# Side-chain swaps in a nanobody against an Acetobacter single-stranded DNA-binding protein

The starting design was a 121-residue nanobody modelled against single-stranded DNA-binding protein from Acetobacter. All structures and binding effects described here were computed, and none was measured.

Target sequence: MPSVHVLTGHIGKNPEVHTFESGKQKASFSVAVNAGYMKDGEWQDETDWHDVVTFSPELIEKLTANPVKGRLVQVTGPLKPRKYTKQGESSPRTSWETIAFSRASVVFLGGKNTENDGGDNAG

Starting nanobody: QVQLQESGGGLVQAGGSLRLSCAASGTIDNIFWMGWYRQAPGKEREFVAAINSIGNPFYADSVKGRFTISRDNAKNTVYLQMNSLKPEDTAVYYCAVSAFGGGSPSPKRYWGQGTQVTVSS

Computed backbone of the complex, before any changes:
Amino acid sequence: MPSVHVLTGHIGKNPEVHTFESGKQKASFSVAVNAGYMKDGEWQDETDWHDVVTFSPELIEKLTANPVKGRLVQVTGPLKPRKYTKQGESSPRTSWETIAFSRASVVFLGGKNTENDGGDNAG
Amino acid sequence: QVQLQESGGGLVQAGGSLRLSCAASGTIDNIFWMGWYRQAPGKEREFVAAINSIGNPFYADSVKGRFTISRDNAKNTVYLQMNSLKPEDTAVYYCAVSAFGGGSPSPKRYWGQGTQVTVSS
């Protein structure tokens, strides 16, 4: 059974879009999740950052139609390791990413400027 | 950037109530959480309450059950309903907002100018 990771938080920067040699595209962004807590009577203003990627053309269009930095979202998808090799290195590295498969995998919350996506699409 | 306007402070008798408001202006979608701190004379600024963007509140132990934080997302405004006020609640109350702004990748904390709350015995 595949894993499912659900994130609710704020997009940190507008998504980066990369185009592969095949012409297929990937969009990537990060989500800031509020992790604040009380420790010894002091408020700890903590942020947990999560990486999200998508290969869905429909979702890429949704994420790039307007600036989305800071927008509150819910992201749903499996958490997967990703192998990559930095330029100039021979050994692969691993990062962990939430994969958003479809347009409905990212839901914008609380936005009034997103009437087409504010109450959210059928998904 | 985020600009904060506080209101609602004043003088009240012990046992009374006040409602503080803080309106944030700027890009509405960039606010991570909103809250309140206070500073009594000769004391360090201390946490009072916060509410995150999905509506979950957090309270300092000293105010639980007496204070209620709430947020109006349409107005980008945070409220602090203060009931059963005590002389120990006398302080300058500061609105605090964590928001994404400028060129920073991480959210930044912004402060209001403060509003005085004085609780007489």

Numbering is sequential along each chain, not by an antibody scheme. The nanobody's Phe32 (CDR1), Ser53 (CDR2) and Phe100 (CDR3) gathered around His10 on a target strand, with Ile54 against the target's Leu72. Its Trp33 and Arg109 met the target's Asp45, while Phe47 and Phe58 lay against the target's Trp43. The CDR3 backbone hydrogen-bonded to Lys69 in a target loop.

Each trial swapped nanobody residues in the parent, the best design up to that point, and was compared with it.

## Trial 1: D29W/N30D/F32Q/S106V

In CDR1, Asp29 formed a salt bridge with the target's Lys112, Asn30 rested on target Gly70, and Phe32 covered target His10, Ala32, Val33, Asn34 and Thr47. Ser106 in CDR3 grazed target Trp49. With these swaps, predicted binding got much worse, and the variant could not be placed reliably. Replacing a broad aromatic contact with polar glutamine may have contributed, but no swap was isolated.

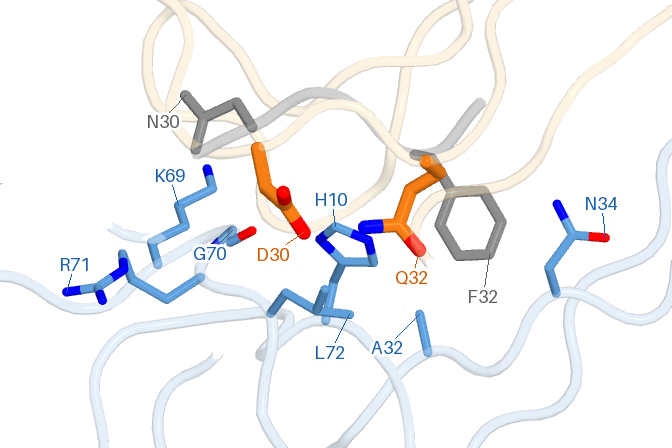
F32Q and N30D laid onto the parent's pose near target His10, Asn34 and Gly70, with old side chains gray, new ones orange and target residues blue. Each close-up shows one of several predicted models, with close polar atoms joined by dashes; the description keeps to bonds found in a majority of the models.

## Trial 2: F32L/S53L/P105V/R109Y

Besides Phe32, this trial changed Ser53, which hydrogen-bonded to target His10 and touched Leu72; Pro105, which brushed target Gly12, Lys13 and Trp49; and Arg109, salt-bridged to target Asp45. The variant's predicted affinity decreased sharply, and no dependable pose emerged. Leucine cannot make serine's hydrogen bond, nor tyrosine arginine's salt bridge, so several losses may have combined.

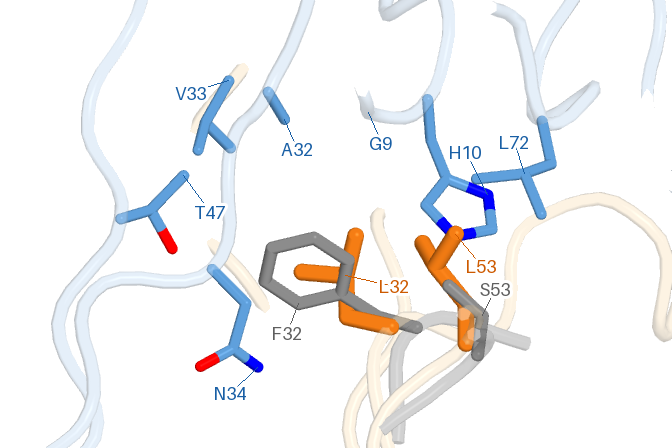
F32L and S53L laid onto the parent's pose near target His10, Asn34 and Leu72.

## Trial 3: D29G/N30G/N52H/S53G

Asp29 and Asn30 met the target's Lys112 and Gly70, while CDR2's Asn52 and Ser53 met its Asn34 and His10. For predicted binding, the set was very harmful, leaving the pose uncertain. The glycines removed side chains and may have loosened both loops, although individual effects could not be separated.

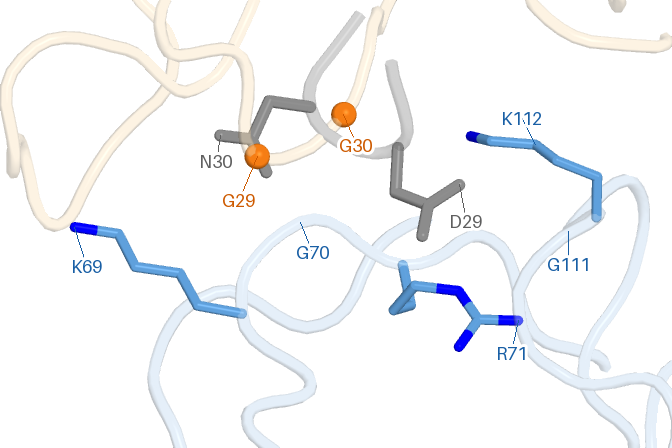
D29G and N30G laid onto the parent's pose near target Lys69, Gly70 and Lys112.

## Trial 4: D29T/N30T/I31V/G102S

Alongside Asp29 and Asn30, the swaps replaced Ile31, which skimmed target His10, and Gly102, whose backbone hydrogen-bonded to target Lys69. Modelled binding got worse. In a shifted pose, Thr29 only grazed the target, Thr30 lay against target His10 and Gly70, Val31 still skimmed His10, and Ser102 made no lasting contact. Phe32 left target Thr47 and Phe100 left His10, suggesting a poorer seat for both rings.

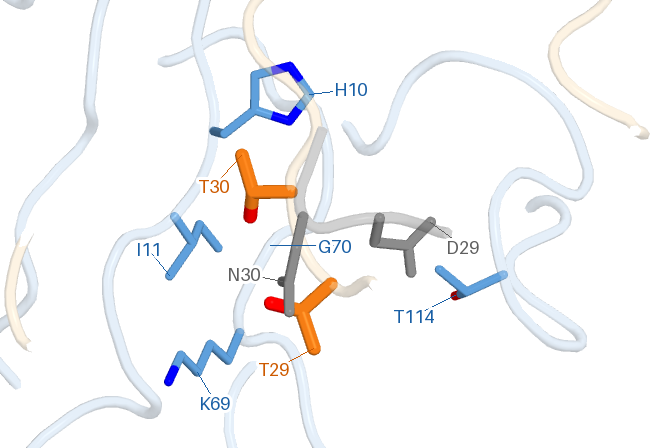
D29T and N30T near target His10, Lys69 and Gly70, with the parent laid onto the new pose.

## Trial 5: G101A

Gly101 in CDR3 had no persistent contact with the target. The G101A variant's predicted affinity decreased, and its placement was unreliable. Contacts did not explain this; the loop may need a backbone shape that glycine adopts more easily.

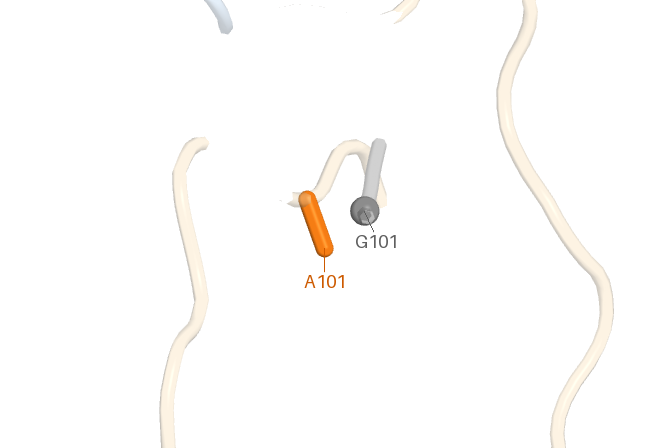
G101A laid onto the parent's pose, with no target residue close enough to draw.

## Trial 6: F32M/S53A/F100L/S104D

Phe32, Ser53 and Phe100 all touched target His10, with Phe100 also reaching target Ala32 and Gly70. The Ser104 backbone hydrogen-bonded to target Lys69. For predicted binding, the combination was severely harmful and gave no trustworthy pose. Losing both rings and the hydroxyl around His10 was a plausible cause.

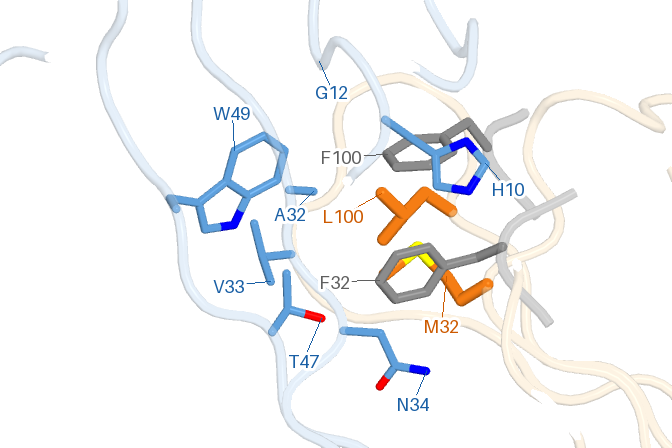
F32M and F100L near target His10, Ala32, Asn34 and Trp49.

## Trial 7: S53A

This swap alone removed the Ser53 hydroxyl, at a position that hydrogen-bonded to target His10 and touched Leu72. Predicted binding got much worse, and the pose became uncertain. Since alanine adds no bulk, the missing hydrogen bond was the likeliest reason.

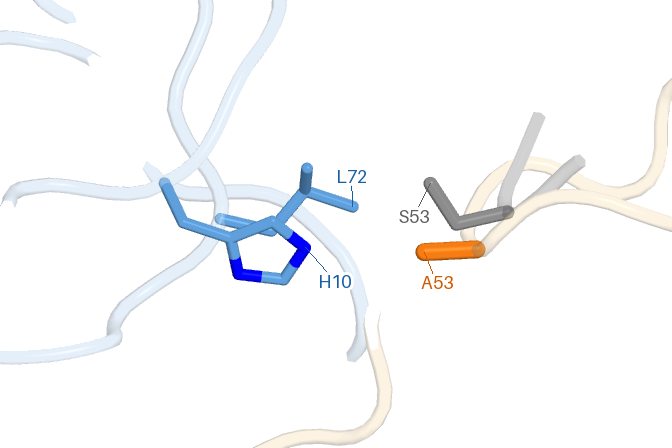
S53A beside target His10 and Leu72.

## Trial 8: F32L/S53E/F58L/G102L

Phe32 and Ser53 flanked target His10, Phe58 in CDR2 lay on target Trp43, and Gly102 bonded to target Lys69. The variant's computed affinity decreased. The nanobody shifted: Leu32 kept only target Asn34, Glu53 hydrogen-bonded to Asn34 instead of His10, Leu58 moved to target Met38, and Leu102 held no steady contact. New hydrogen bonds from Asp29, Ser98 and Arg109 apparently did not offset these changes and the loss of Ile54's contact with target Leu72.

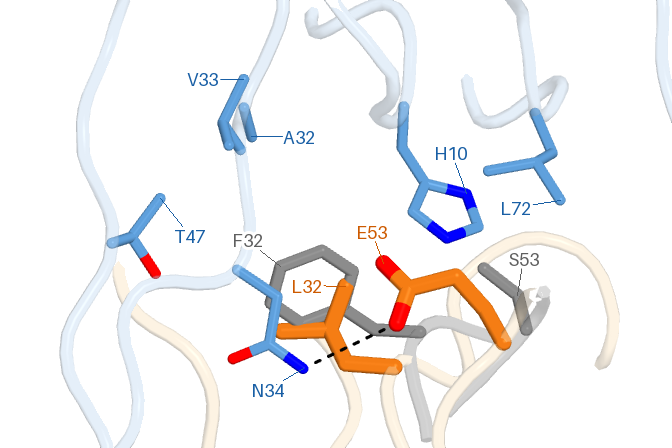
F32L and S53E near target His10, Asn34 and Leu72.

## Trial 9: S53F

An aromatic ring replaced Ser53, which sat against the target's His10 and Leu72. For predicted binding, S53F was very harmful, and no reliable pose was found. Like alanine, phenylalanine lacks the hydroxyl, and extra hydrophobic surface seemed to be no substitute.

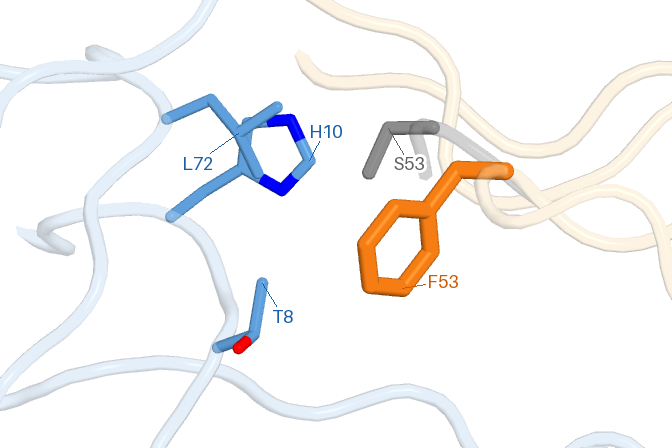
S53F near target Thr8, His10 and Leu72.

## Trial 10: D29T

Neutral threonine replaced Asp29, the salt-bridge partner of target Lys112. Predicted binding got worse, with the placement left in doubt. Losing a negative charge near the target's lysines may have mattered in this parent, though that did not establish a general need for one.

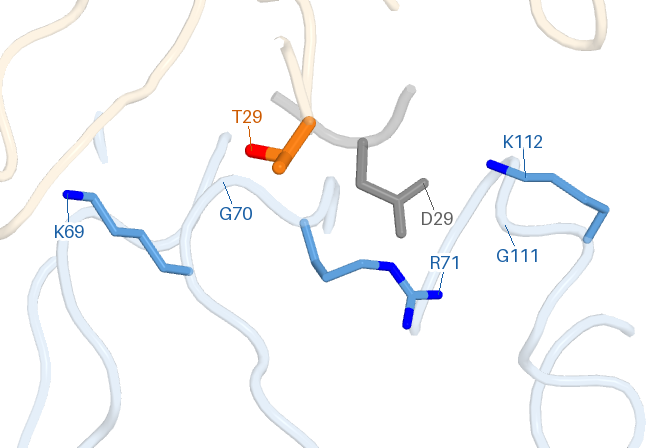
D29T laid onto the parent's pose near target Lys69, Arg71 and Lys112.

## Trial 11: N30G

This swap removed the side chain of Asn30, which rested on target Gly70. The variant's predicted affinity increased, and it became the parent. Gly30 only brushed Gly70, Asp29 moved its salt bridge from target Lys112 to Lys69, and Ile54 eased away from target Leu72. Glycine may have let CDR1 settle more comfortably against the target loop.

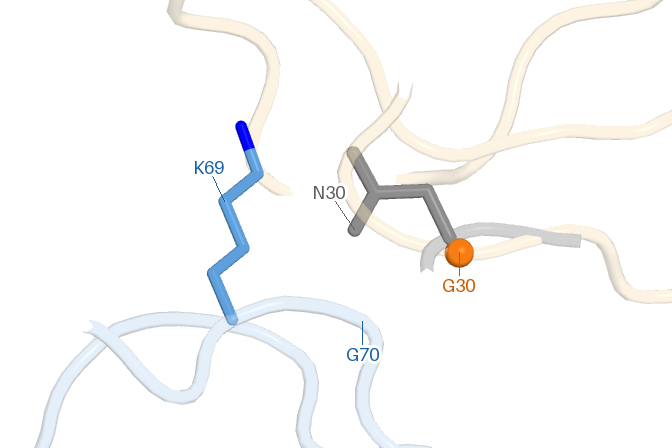
N30G beside target Lys69 and Gly70.

## Trial 12: F32G/S53A/I54L/P57T

In the new parent, Phe32 lay on target His10 and Ala32, Ser53 hydrogen-bonded to His10, Ile54 grazed target Leu72, and Pro57 in CDR2 made no stable contact. For modelled binding, the set was harmful. Gly32 merely skimmed target His10 and Asn34, Ala53 touched Leu72, Leu54 reached target Thr8, and Thr57 stayed unengaged. The weakened hold on His10 probably outweighed the new contacts.

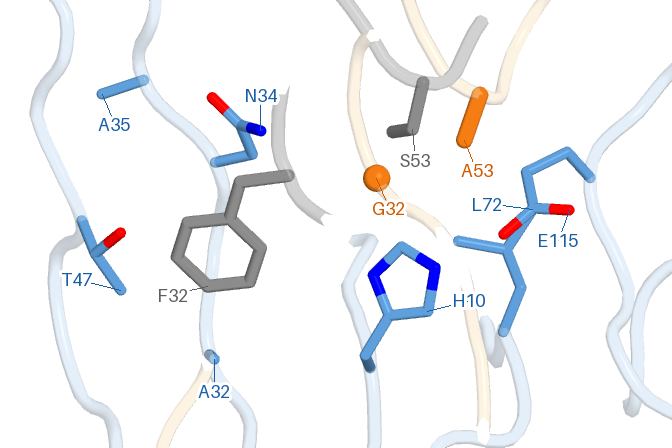
F32G and S53A near target His10, Ala32, Asn34 and Leu72.

## Trial 13: N52D

Asn52 in CDR2 had no steady target contact in this parent. With aspartate there, predicted binding got better, and the swap was carried forward. Asp52 hydrogen-bonded to target Asn34, Ile54 regained target Leu72, and Pro105 met target Gly12, although Asp29 lost its salt bridge to Lys69. A carboxylate is a strong acceptor for an asparagine amide, which may have steadied CDR2.

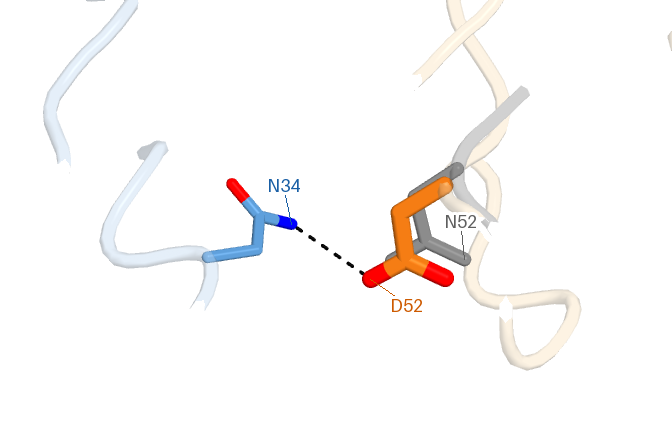
N52D beside target Asn34.

## Trial 14: S53A

Ser53, still hydrogen-bonded to target His10, was changed to alanine in the N30G/N52D parent. The variant's predicted affinity decreased greatly. Ala53 touched target Leu72 instead, and the nanobody lost its links from Asp52 to Asn34, Ile54 to Leu72 and Gly102 to Lys69. An Ile31 backbone bond to target His10 and a restored Asp29 salt bridge did not compensate. The hydroxyl thus appeared to position its neighbours as well.

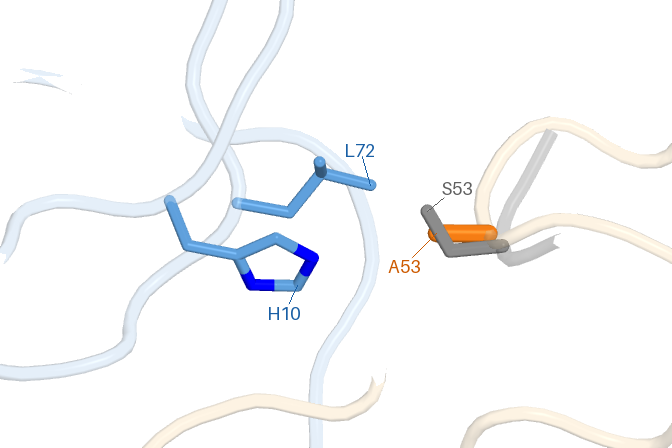
S53A near target His10 and Leu72.

## Trial 15: D29L/I54V/F100W/P107V

Asp29 grazed target Lys69, Gly70 and Arg71, and Ile54 touched target Leu72. In CDR3, Phe100 lay on target His10, Ala32 and Gly70, and Pro107 brushed target Trp49. For predicted binding, these swaps were very harmful. Leu29 rested on Lys69, Val54 kept Leu72, Trp100 traded Ala32 for target Gly12, and Val107 lost touch. Asp52's bond to target Asn34 and Pro105's contact with Gly12 disappeared. The larger ring or the missing proline may have displaced the loops, but neither was tested alone.

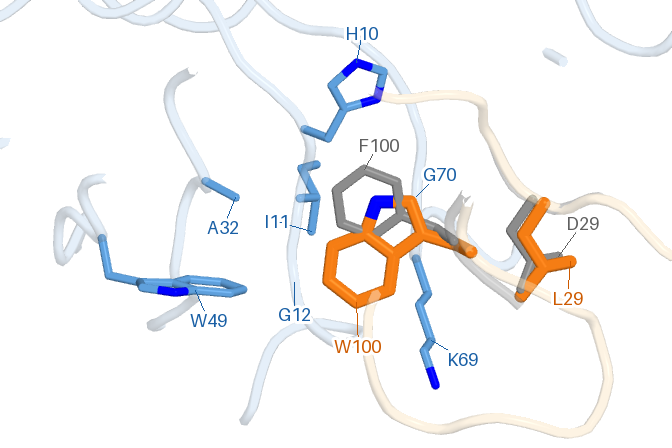
F100W and D29L near target His10, Gly12, Lys69 and Gly70.

## Trial 16: D29Y/S98K/S104D/S106G

Asp29 lightly touched the target around Lys69. In CDR3, Ser98 had no lasting contact, the Ser104 backbone bonded to target Lys69, and Ser106 grazed target Trp49. Predicted binding got better, and all four swaps entered the parent. Lys98 formed a salt bridge with target Asp45 and a hydrogen bond with target Thr47. Asp104 paired with Lys69, against which Tyr29 also lay. Gly106 still grazed Trp49 and Pro107 settled onto it, while Phe100 left target Ala32 and Pro105 left Gly12. Charge complementarity probably helped, though no single swap could be credited.

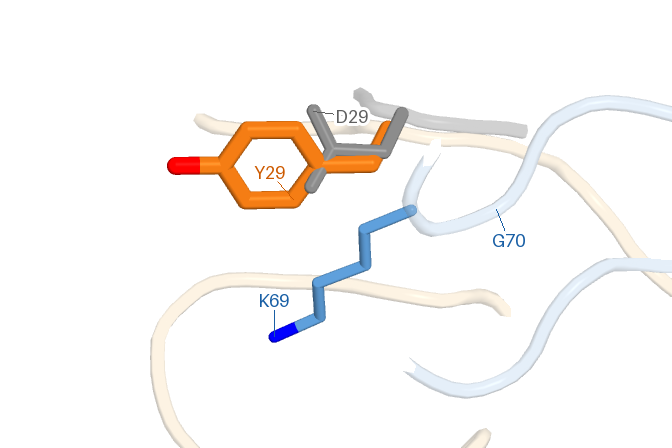
D29Y beside target Lys69 and Gly70.

## Trial 17: K98H

Lys98 bridged to target Asp45 and hydrogen-bonded to target Thr47. The K98H variant's predicted affinity decreased steeply. His98 touched Asp45 but made neither bond. Trp33 shifted from Asp45 to target Trp43, Phe100 gained target Trp49, Phe32 lost target Val33, and Asp52 lost its bond to Asn34. Histidine, shorter and mostly neutral, probably could not replace lysine's reach and charge.

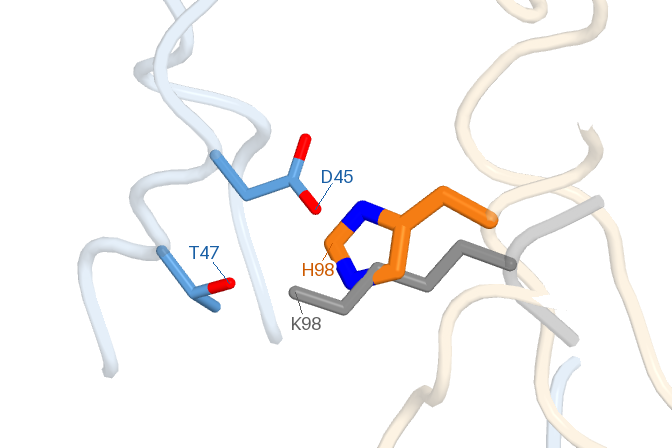
K98H beside target Asp45 and Thr47.

## The final design

The best design came from trial 16 and carried D29Y/N30G/N52D/S98K/S104D/S106G. Its predicted binding was far better than that of the start, and its interface was modelled with confidence.

Final nanobody: QVQLQESGGGLVQAGGSLRLSCAASGTIYGIFWMGWYRQAPGKEREFVAAIDSIGNPFYADSVKGRFTISRDNAKNTVYLQMNSLKPEDTAVYYCAVKAFGGGDPGPKRYWGQGTQVTVSS

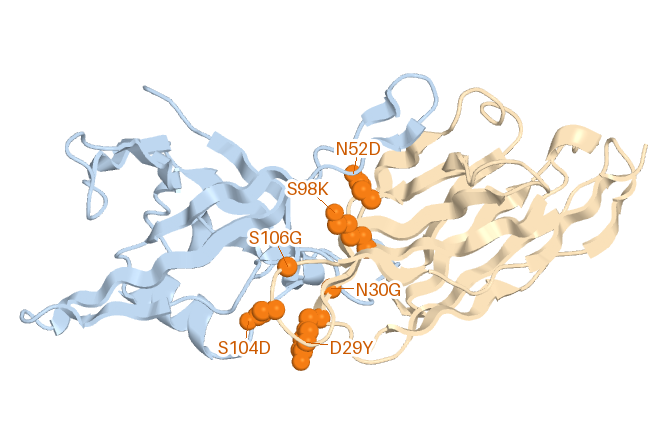
The whole final complex, with the target pale blue, the nanobody pale orange and side chains that differ from the start as orange spheres.

## What the predictions favor

The predictions favored a small hydrogen-bonding residue, serine, at nanobody position 53 against target His10, with aspartate at 52 to engage target Asn34. They also favored keeping Phe32 and Phe100 around His10, although these rings were only changed alongside other residues. Glycine was preferred to asparagine at 30 and to alanine at 101.

Opposite charges suited the flanking target residues: lysine at nanobody position 98, together with Arg109, for Asp45, and aspartate at 104 for Lys69. Of these, only position 98 was probed alone. The nanobody's Tyr29 on Lys69, Trp33 on Asp45, Phe47 and Phe58 on Trp43, Ile54 on Leu72 and Pro107 on Trp49 supplied further contact. The starting salt bridge to target Lys112 appeared dispensable.

The clearest things to avoid were nonpolar replacements for Ser53, whether small or large, and histidine in place of Lys98, each of which caused a large predicted loss of binding.